A nanobody against a Myxococcia GTP-binding protein

The starting design is a 125-residue nanobody that lays its CDR3 along a strand of the target, a GTP-binding protein from Myxococcia (possibly one domain of it), while CDR1 and CDR2 rest on a neighboring helix. All structures and binding effects described here are computed predictions, and none has been measured.

Target sequence: MATVDLRRNVLVLKVVLTGPPAVGKSTRLEQLGEAGRSERFGSTLSGPTRMAALPLTSEREGRAVEVEVYEWHGAEKADIRAKGLFVGLDGLIYVADAREDRYVDTVGQLDYFVEVAGKSKVQRLPGLLVLGQMDEGFLRLPTLAPKLKGPTWSAKLEAPVDDAAPFVEAVRVFGEVMLARNL

Starting nanobody sequence: QVQLVETGGGLVQAGGSLRLSCAASGRTSDIVAMAWFRQAPGTEREFVALIVGPSRTYYADSVKGRFVISRDNDKNMAYLQMNSLKSEDTAIYYCGAFDGLEISASGKFYGVNYWGQGTQVTVSS

In silico complex, binder last:
Amino acid sequence: MATVDLRRNVLVLKVVLTGPPAVGKSTRLEQLGEAGRSERFGSTLSGPTRMAALPLTSEREGRAVEVEVYEWHGAEKADIRAKGLFVGLDGLIYVADAREDRYVDTVGQLDYFVEVAGKSKVQRLPGLLVLGQMDEGFLRLPTLAPKLKGPTWSAKLEAPVDDAAPFVEAVRVFGEVMLARNL
Amino acid sequence: QVQLVETGGGLVQAGGSLRLSCAASGRTSDIVAMAWFRQAPGTEREFVALIVGPSRTYYADSVKGRFVISRDNDKNMAYLQMNSLKSEDTAIYYCGAFDGLEISASGKFYGVNYWGQGTQVTVSS
């Protein structure tokens, strides 16, 4: 459920970005922060967590709309802090690993997110699935996406990590989808 | 299932205007985006315009500045306002709906899930 930040008069769509290690999660978050704004947080909301916010062009009820994307590494078993991060979650950005020998990590990290966030919550959650590696022999989305269960993949992107523009645009598109679902 | 019905096609003089409508029915709550495509005889179906959510729009270069895609207040209707029509705009126009968007690195959108039957637009000199 989207929330209103009364101090800024902004409607906020809350999103978590996660994925297995070494798929460029931090780079993707930095790309969003450069296109919009970024912050670092202490433990009360999300622990030592990075956030990027990206404005949408749409408005709702006279308010600007923002997508706030919180990075979640998922390497730690600190369930209490992770559960606080997932309160009021409107969507998921999942960065998958296209390397065939990393398949178990890609599926495993999503399964872990589902376990921590709650299966029924995740099943109602729209997702943006991102695949950043297009090299010969790597897995592609038609093969990989059906194996990534949990959220509804409302948007999917295949784009290299070193090119910020397609990813930033995909997040804007995904924001419009999430906004439409929160009417 | 989602059903799409286009209306508003017809014969129009070059330089004229025409407005196409697309009505969606069925499980419309699953629709995340709506689009228009067109197909002239002997060609492949080509992208014309897309609307995602309430206001985010995309256009083929050939129609930018002349065509406007919009969506009605309940998101079950999409419209294509076609202005300054040219003979090369003659085609069957198809409404498409997406229940999930696939985006390429070049910004192309794939994965139309539902198609209408099409409406003929003919632009005469």

Residues are numbered sequentially along each chain, without an antibody numbering scheme. In CDR3, binder L101, I103 and A105 form backbone hydrogen bonds with target S154, K156 and E158. On the helix, binder V52, Y58, I103 and F109 gather around target V173, and binder V32 meets target V177. Target E169 takes a salt bridge from binder R56 and a hydrogen bond from Y58. Each round mutates the parent, meaning the best design so far, and is judged against it.

The first round makes S55G in CDR2, where the serine hydrogen-bonds to target S58. If the binder takes on this mutation, its engagement with the target will likely be preserved. Glycine loses the bond and only grazes target E176, so the bond seems to contribute little. The parent stays.

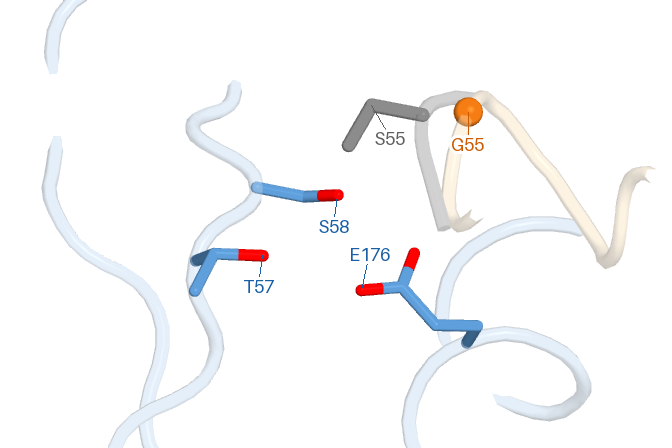
S55G with target T57, S58 and E176, showing the old side chain in gray, the new one in orange and target residues in blue. Each close-up shows one of several predicted models, with close polar atoms joined by dashes; a bond that most other predictions lack is treated as absent in the text.

G53P replaces a CDR2 glycine that lightly touches target E176 and A180. The modeled complex suggests that it loosens binding. Proline makes the same faint contacts, and binder R56 gains a hydrogen bond to target T57. The contacts do not explain the decline, though the proline ring may restrict the loop backbone unfavorably. The mutation is dropped.

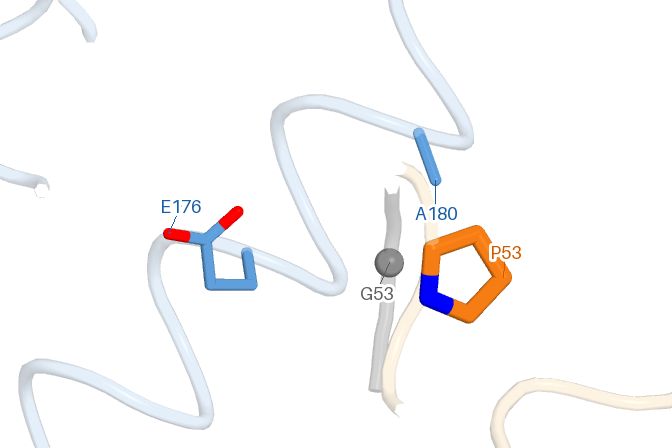
G53P with target E176 and A180.

L101N changes a CDR3 residue whose backbone bonds to target S154 and K156. The variant is thought to be far less able to bind. It yields no reliable pose, so its contacts cannot be read. Asparagine can in principle make the same backbone bonds, which points to a need for the hydrophobic side chain. L101 stays.

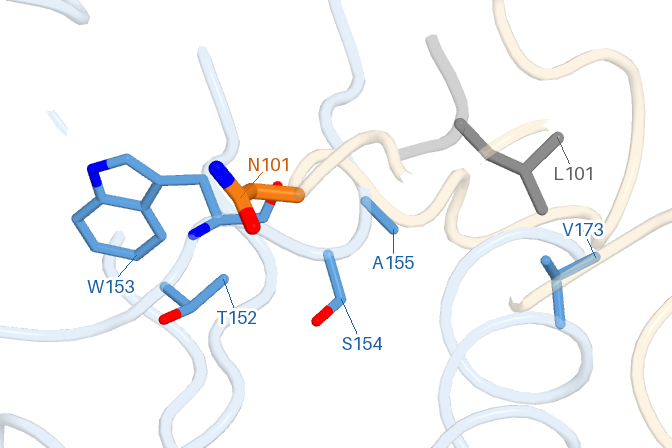
L101N, overlaid on the parent's pose, with target T152, W153, S154, A155 and V173.

The next round combines G100V/E102I. Binder G100 only brushes target W153 and S154, while E102 lies against target K156 and forms a salt bridge with it. The pair is a probable improvement in binding and becomes the parent. V100 packs against target W153, A155 and K156, whereas I102 gives up the salt bridge and hardly meets K156. The added nonpolar contact is a plausible cause, and both new residues are beta-branched, which suits an extended strand. Neither is tested alone, so the credit cannot be divided.

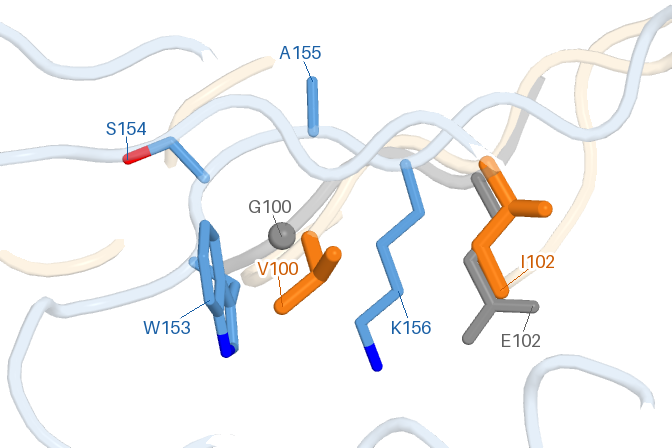
G100V/E102I with target W153, S154, A155 and K156.

G107L adds a side chain at a CDR3 position with no consistent target contact. Predicted binding is greatly enhanced, and the mutation is carried forward. Leucine settles against target P166 and E169, and binder R56 picks up a salt bridge to target E176. The proline ring and the aliphatic part of the glutamate probably offer a nonpolar patch that glycine leaves uncovered.

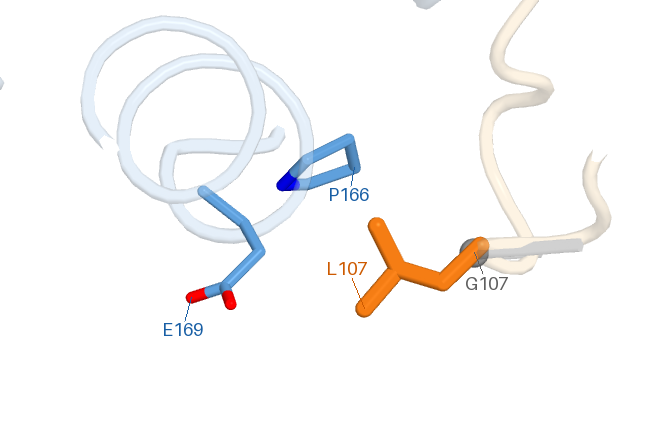
G107L with target P166 and E169.

In Y58F/I102K, the tyrosine being replaced hydrogen-bonds to target E169 and rests on E169 and V173, and the isoleucine skims target L141 and K156. With both changes, engagement will likely be impaired. F58 keeps the packing but has no hydroxyl for the bond, K102 brings a positive charge near target K156, and binder R56 loses contact with target R172 and V173. The missing bond, charge repulsion or both could be responsible. Neither mutation is kept.

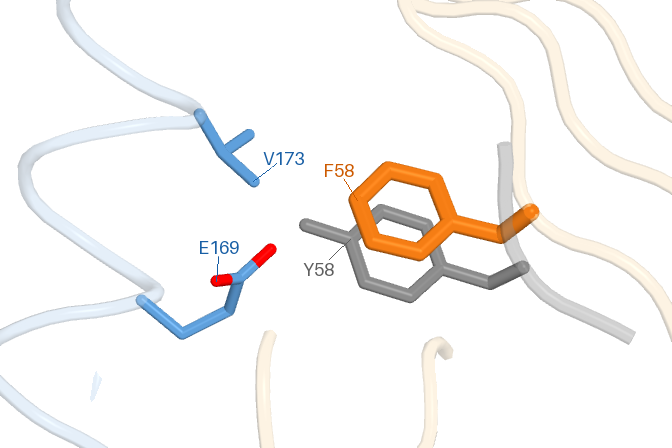
Y58F with target E169 and V173.

L101A shortens the leucine whose backbone pairs with target S154 and K156. The model suggests much looser binding. Both backbone bonds survive, but the R56 salt bridge to target E176 and the packing of Y58 on target V173 disappear, while binder I102 and F109 gain contact with target K156 and V173, respectively. Together with L101N, this suggests that leucine's nonpolar bulk holds the loop in shape against the target. The parent is unchanged.

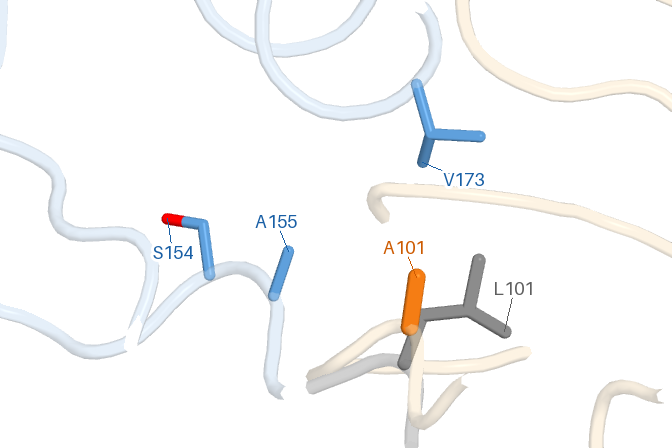
L101A with target S154, A155 and V173.

S104T alters a CDR3 serine that makes only glancing contact with target L157, E158 and P166. The variant is thought to bind about as well as the parent. Threonine touches the same residues just as lightly, so its extra methyl apparently finds nothing to fill. It is not adopted.

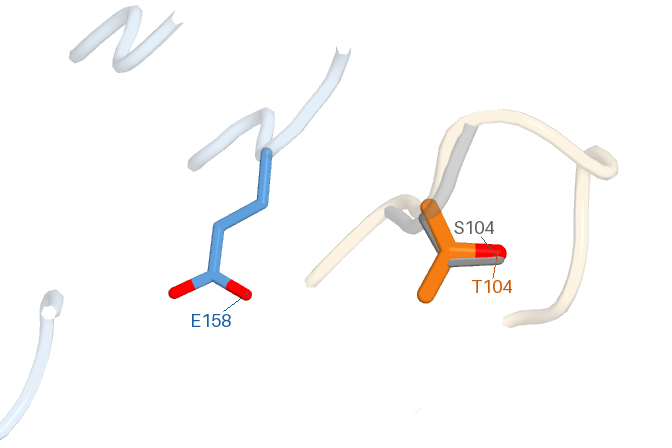
S104T with target E158.

G53A returns to the CDR2 glycine, which in this parent just reaches target E176. It is a probable improvement in binding and joins the parent. The methyl packs against E176, and binder S55 now rests on and hydrogen-bonds to target T57, although the R56 salt bridge to E176 is lost. Alanine may fill a small gap and steady the loop without the backbone constraint of proline.

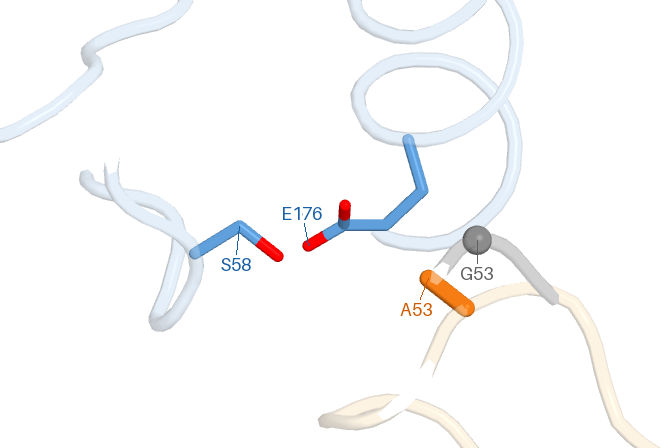
G53A with target S58 and E176.

V32Y enlarges a CDR1 valine that sits against target S154 and V177. Predicted binding is sharply diminished. Tyrosine retains those contacts and also packs against and hydrogen-bonds to target R181, so the contacts alone do not account for the result. The ring may be too large for the space between strand and helix. V32 stays.

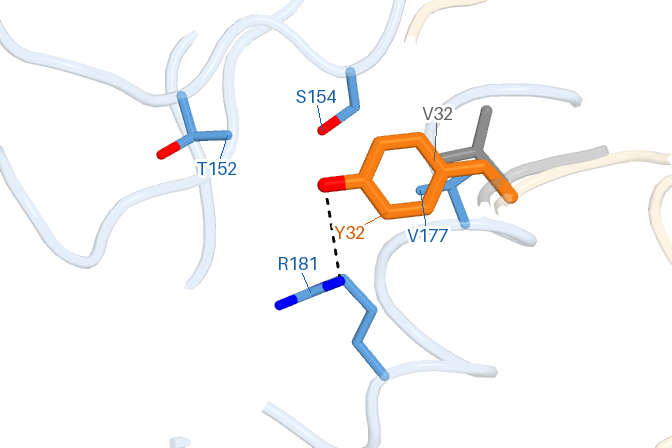
V32Y with target T152, S154, V177 and R181.

S104Y puts an aromatic ring in place of the serine that grazes target L157, E158 and P166. Engagement with the target will likely be impaired. Tyrosine lies against E158, but accommodating its bulk beside the paired strands may cost more than that contact returns. The mutation is discarded.

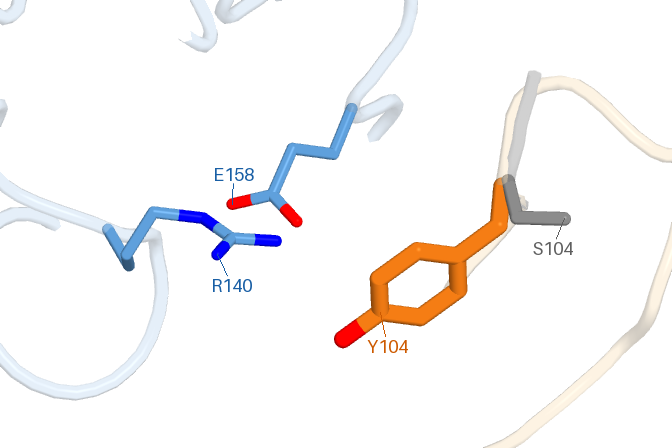
S104Y with target R140 and E158.

S55N replaces a serine that by now hydrogen-bonds to target T57, S58 and E176 and packs against T57. The modeled complex suggests essentially no change in binding. Asparagine only brushes T57 and S58. The serine's bonds may do little more than replace bonds to water. The parent stands.

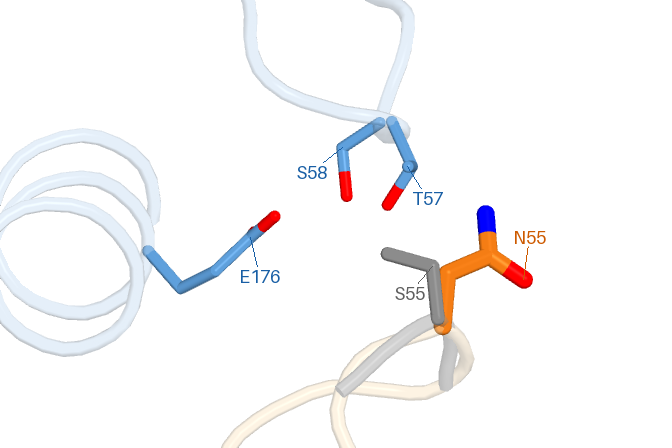
S55N with target T57, S58 and E176.

V52Y changes the CDR2 valine that rests on target V173. The variant is thought to be much less able to bind. Tyrosine hydrogen-bonds to target E169 and spreads over E169, R172, V173 and E176, and binder L101 gains contact with V173. However, binder S55 loses its packing on target T57 and its bond to S58, and R56 no longer packs against target R172. The ring probably pushes CDR2 out of a close fit, and V52 is retained.

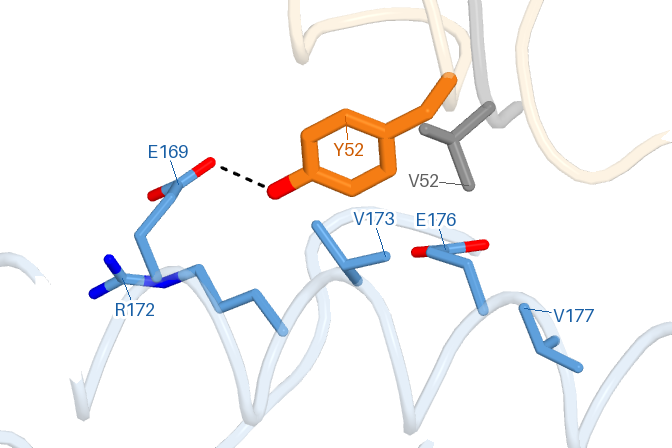
V52Y with target E169, R172, V173, E176 and V177.

S104G removes the side chain that skims target L157, E158 and P166. For binding, it is a probable wash. Glycine faintly touches target E158, A159 and P166. Binder A105 loses its backbone bond to E158 and its packing on A159, and R56 leaves target V173, suggesting that these contacts have some slack. The parent keeps its serine.

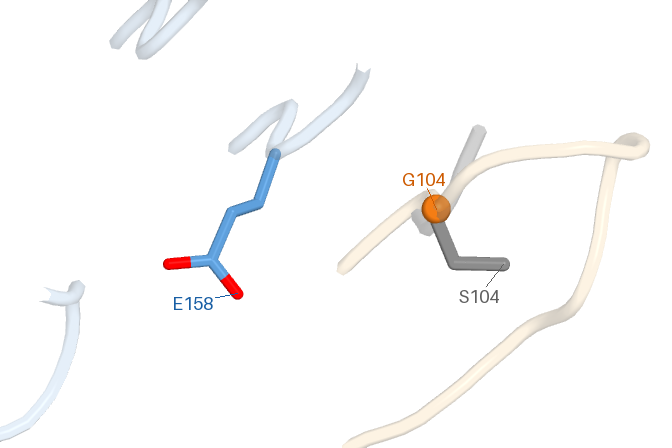
S104G with target E158.

V32M substitutes a longer, flexible side chain for the valine against target S154 and V177. Predicted binding is greatly diminished. Methionine keeps V177 but no longer packs against S154. Since tyrosine also fares badly, the site seems to need compactness as well as hydrophobicity. The mutation is dropped.

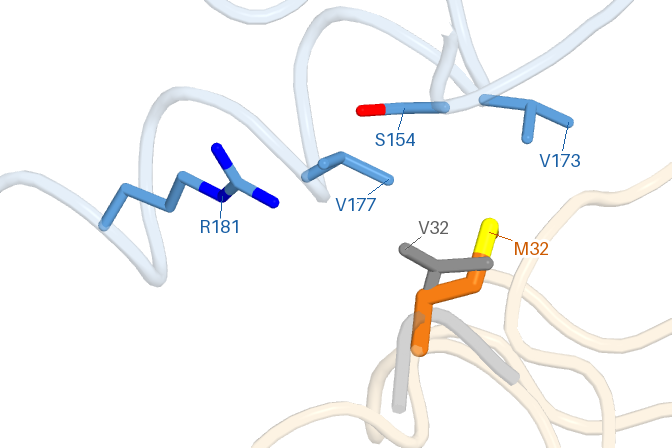
V32M with target S154, V173, V177 and R181.

S55H replaces the serine bonded to target T57, S58 and E176. Engagement will likely be preserved. Histidine barely reaches T57, and, as with glycine and asparagine, losing the serine's bonds has little apparent cost. The parent stays.

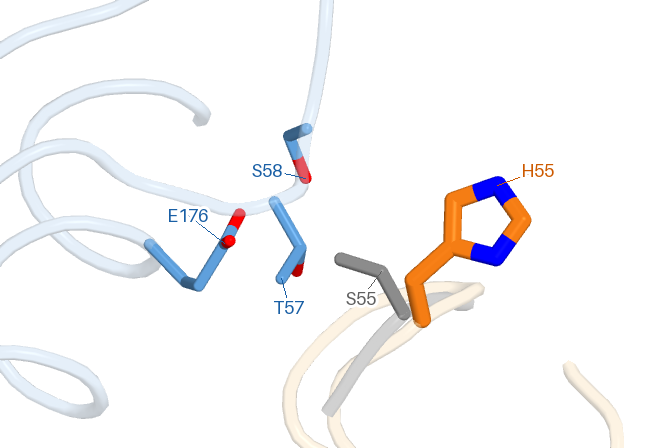
S55H with target T57, S58 and E176.

The best design overall is G53A/G100V/E102I/G107L. It has a confidently modeled interface and is predicted to bind far better than the starting design.

Final nanobody sequence: QVQLVETGGGLVQAGGSLRLSCAASGRTSDIVAMAWFRQAPGTEREFVALIVAPSRTYYADSVKGRFVISRDNDKNMAYLQMNSLKSEDTAIYYCGAFDVLIISASLKFYGVNYWGQGTQVTVSS

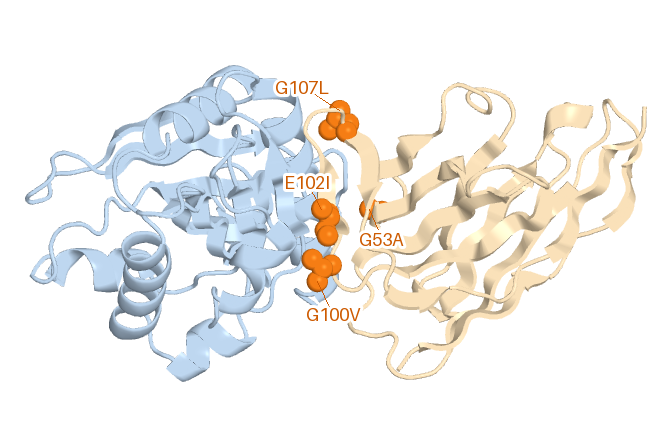
The whole final complex, with the target in pale blue, the binder in pale orange and side chains that differ from the start as orange spheres.

Against this target, the predictions favor a CDR3 that pairs with the S154 to E158 strand and covers the nearby nonpolar surface. That means leucine at binder 101, leucine at 107 over target P166 and E169, and valine at 100 against target W153, A155 and K156, supported only in combination with I102. On the helix, they favor compact side chains: valines at binder 32 and 52 against target V177 and V173, and alanine at 53 against E176. Binder I103 bridges strand and helix and R56 pairs with target E169, though neither is varied here. Binder 55 tolerates every replacement tried, and 104 accepts small residues.

The predictions disfavor larger side chains at binder 32 and 52, tyrosine at 104, proline at 53, a small or polar residue at 101, and the Y58F/I102K combination. Extra contacts and hydrogen bonds are a poor guide by themselves, and added bulk appears to help mainly where a glycine leaves room for it.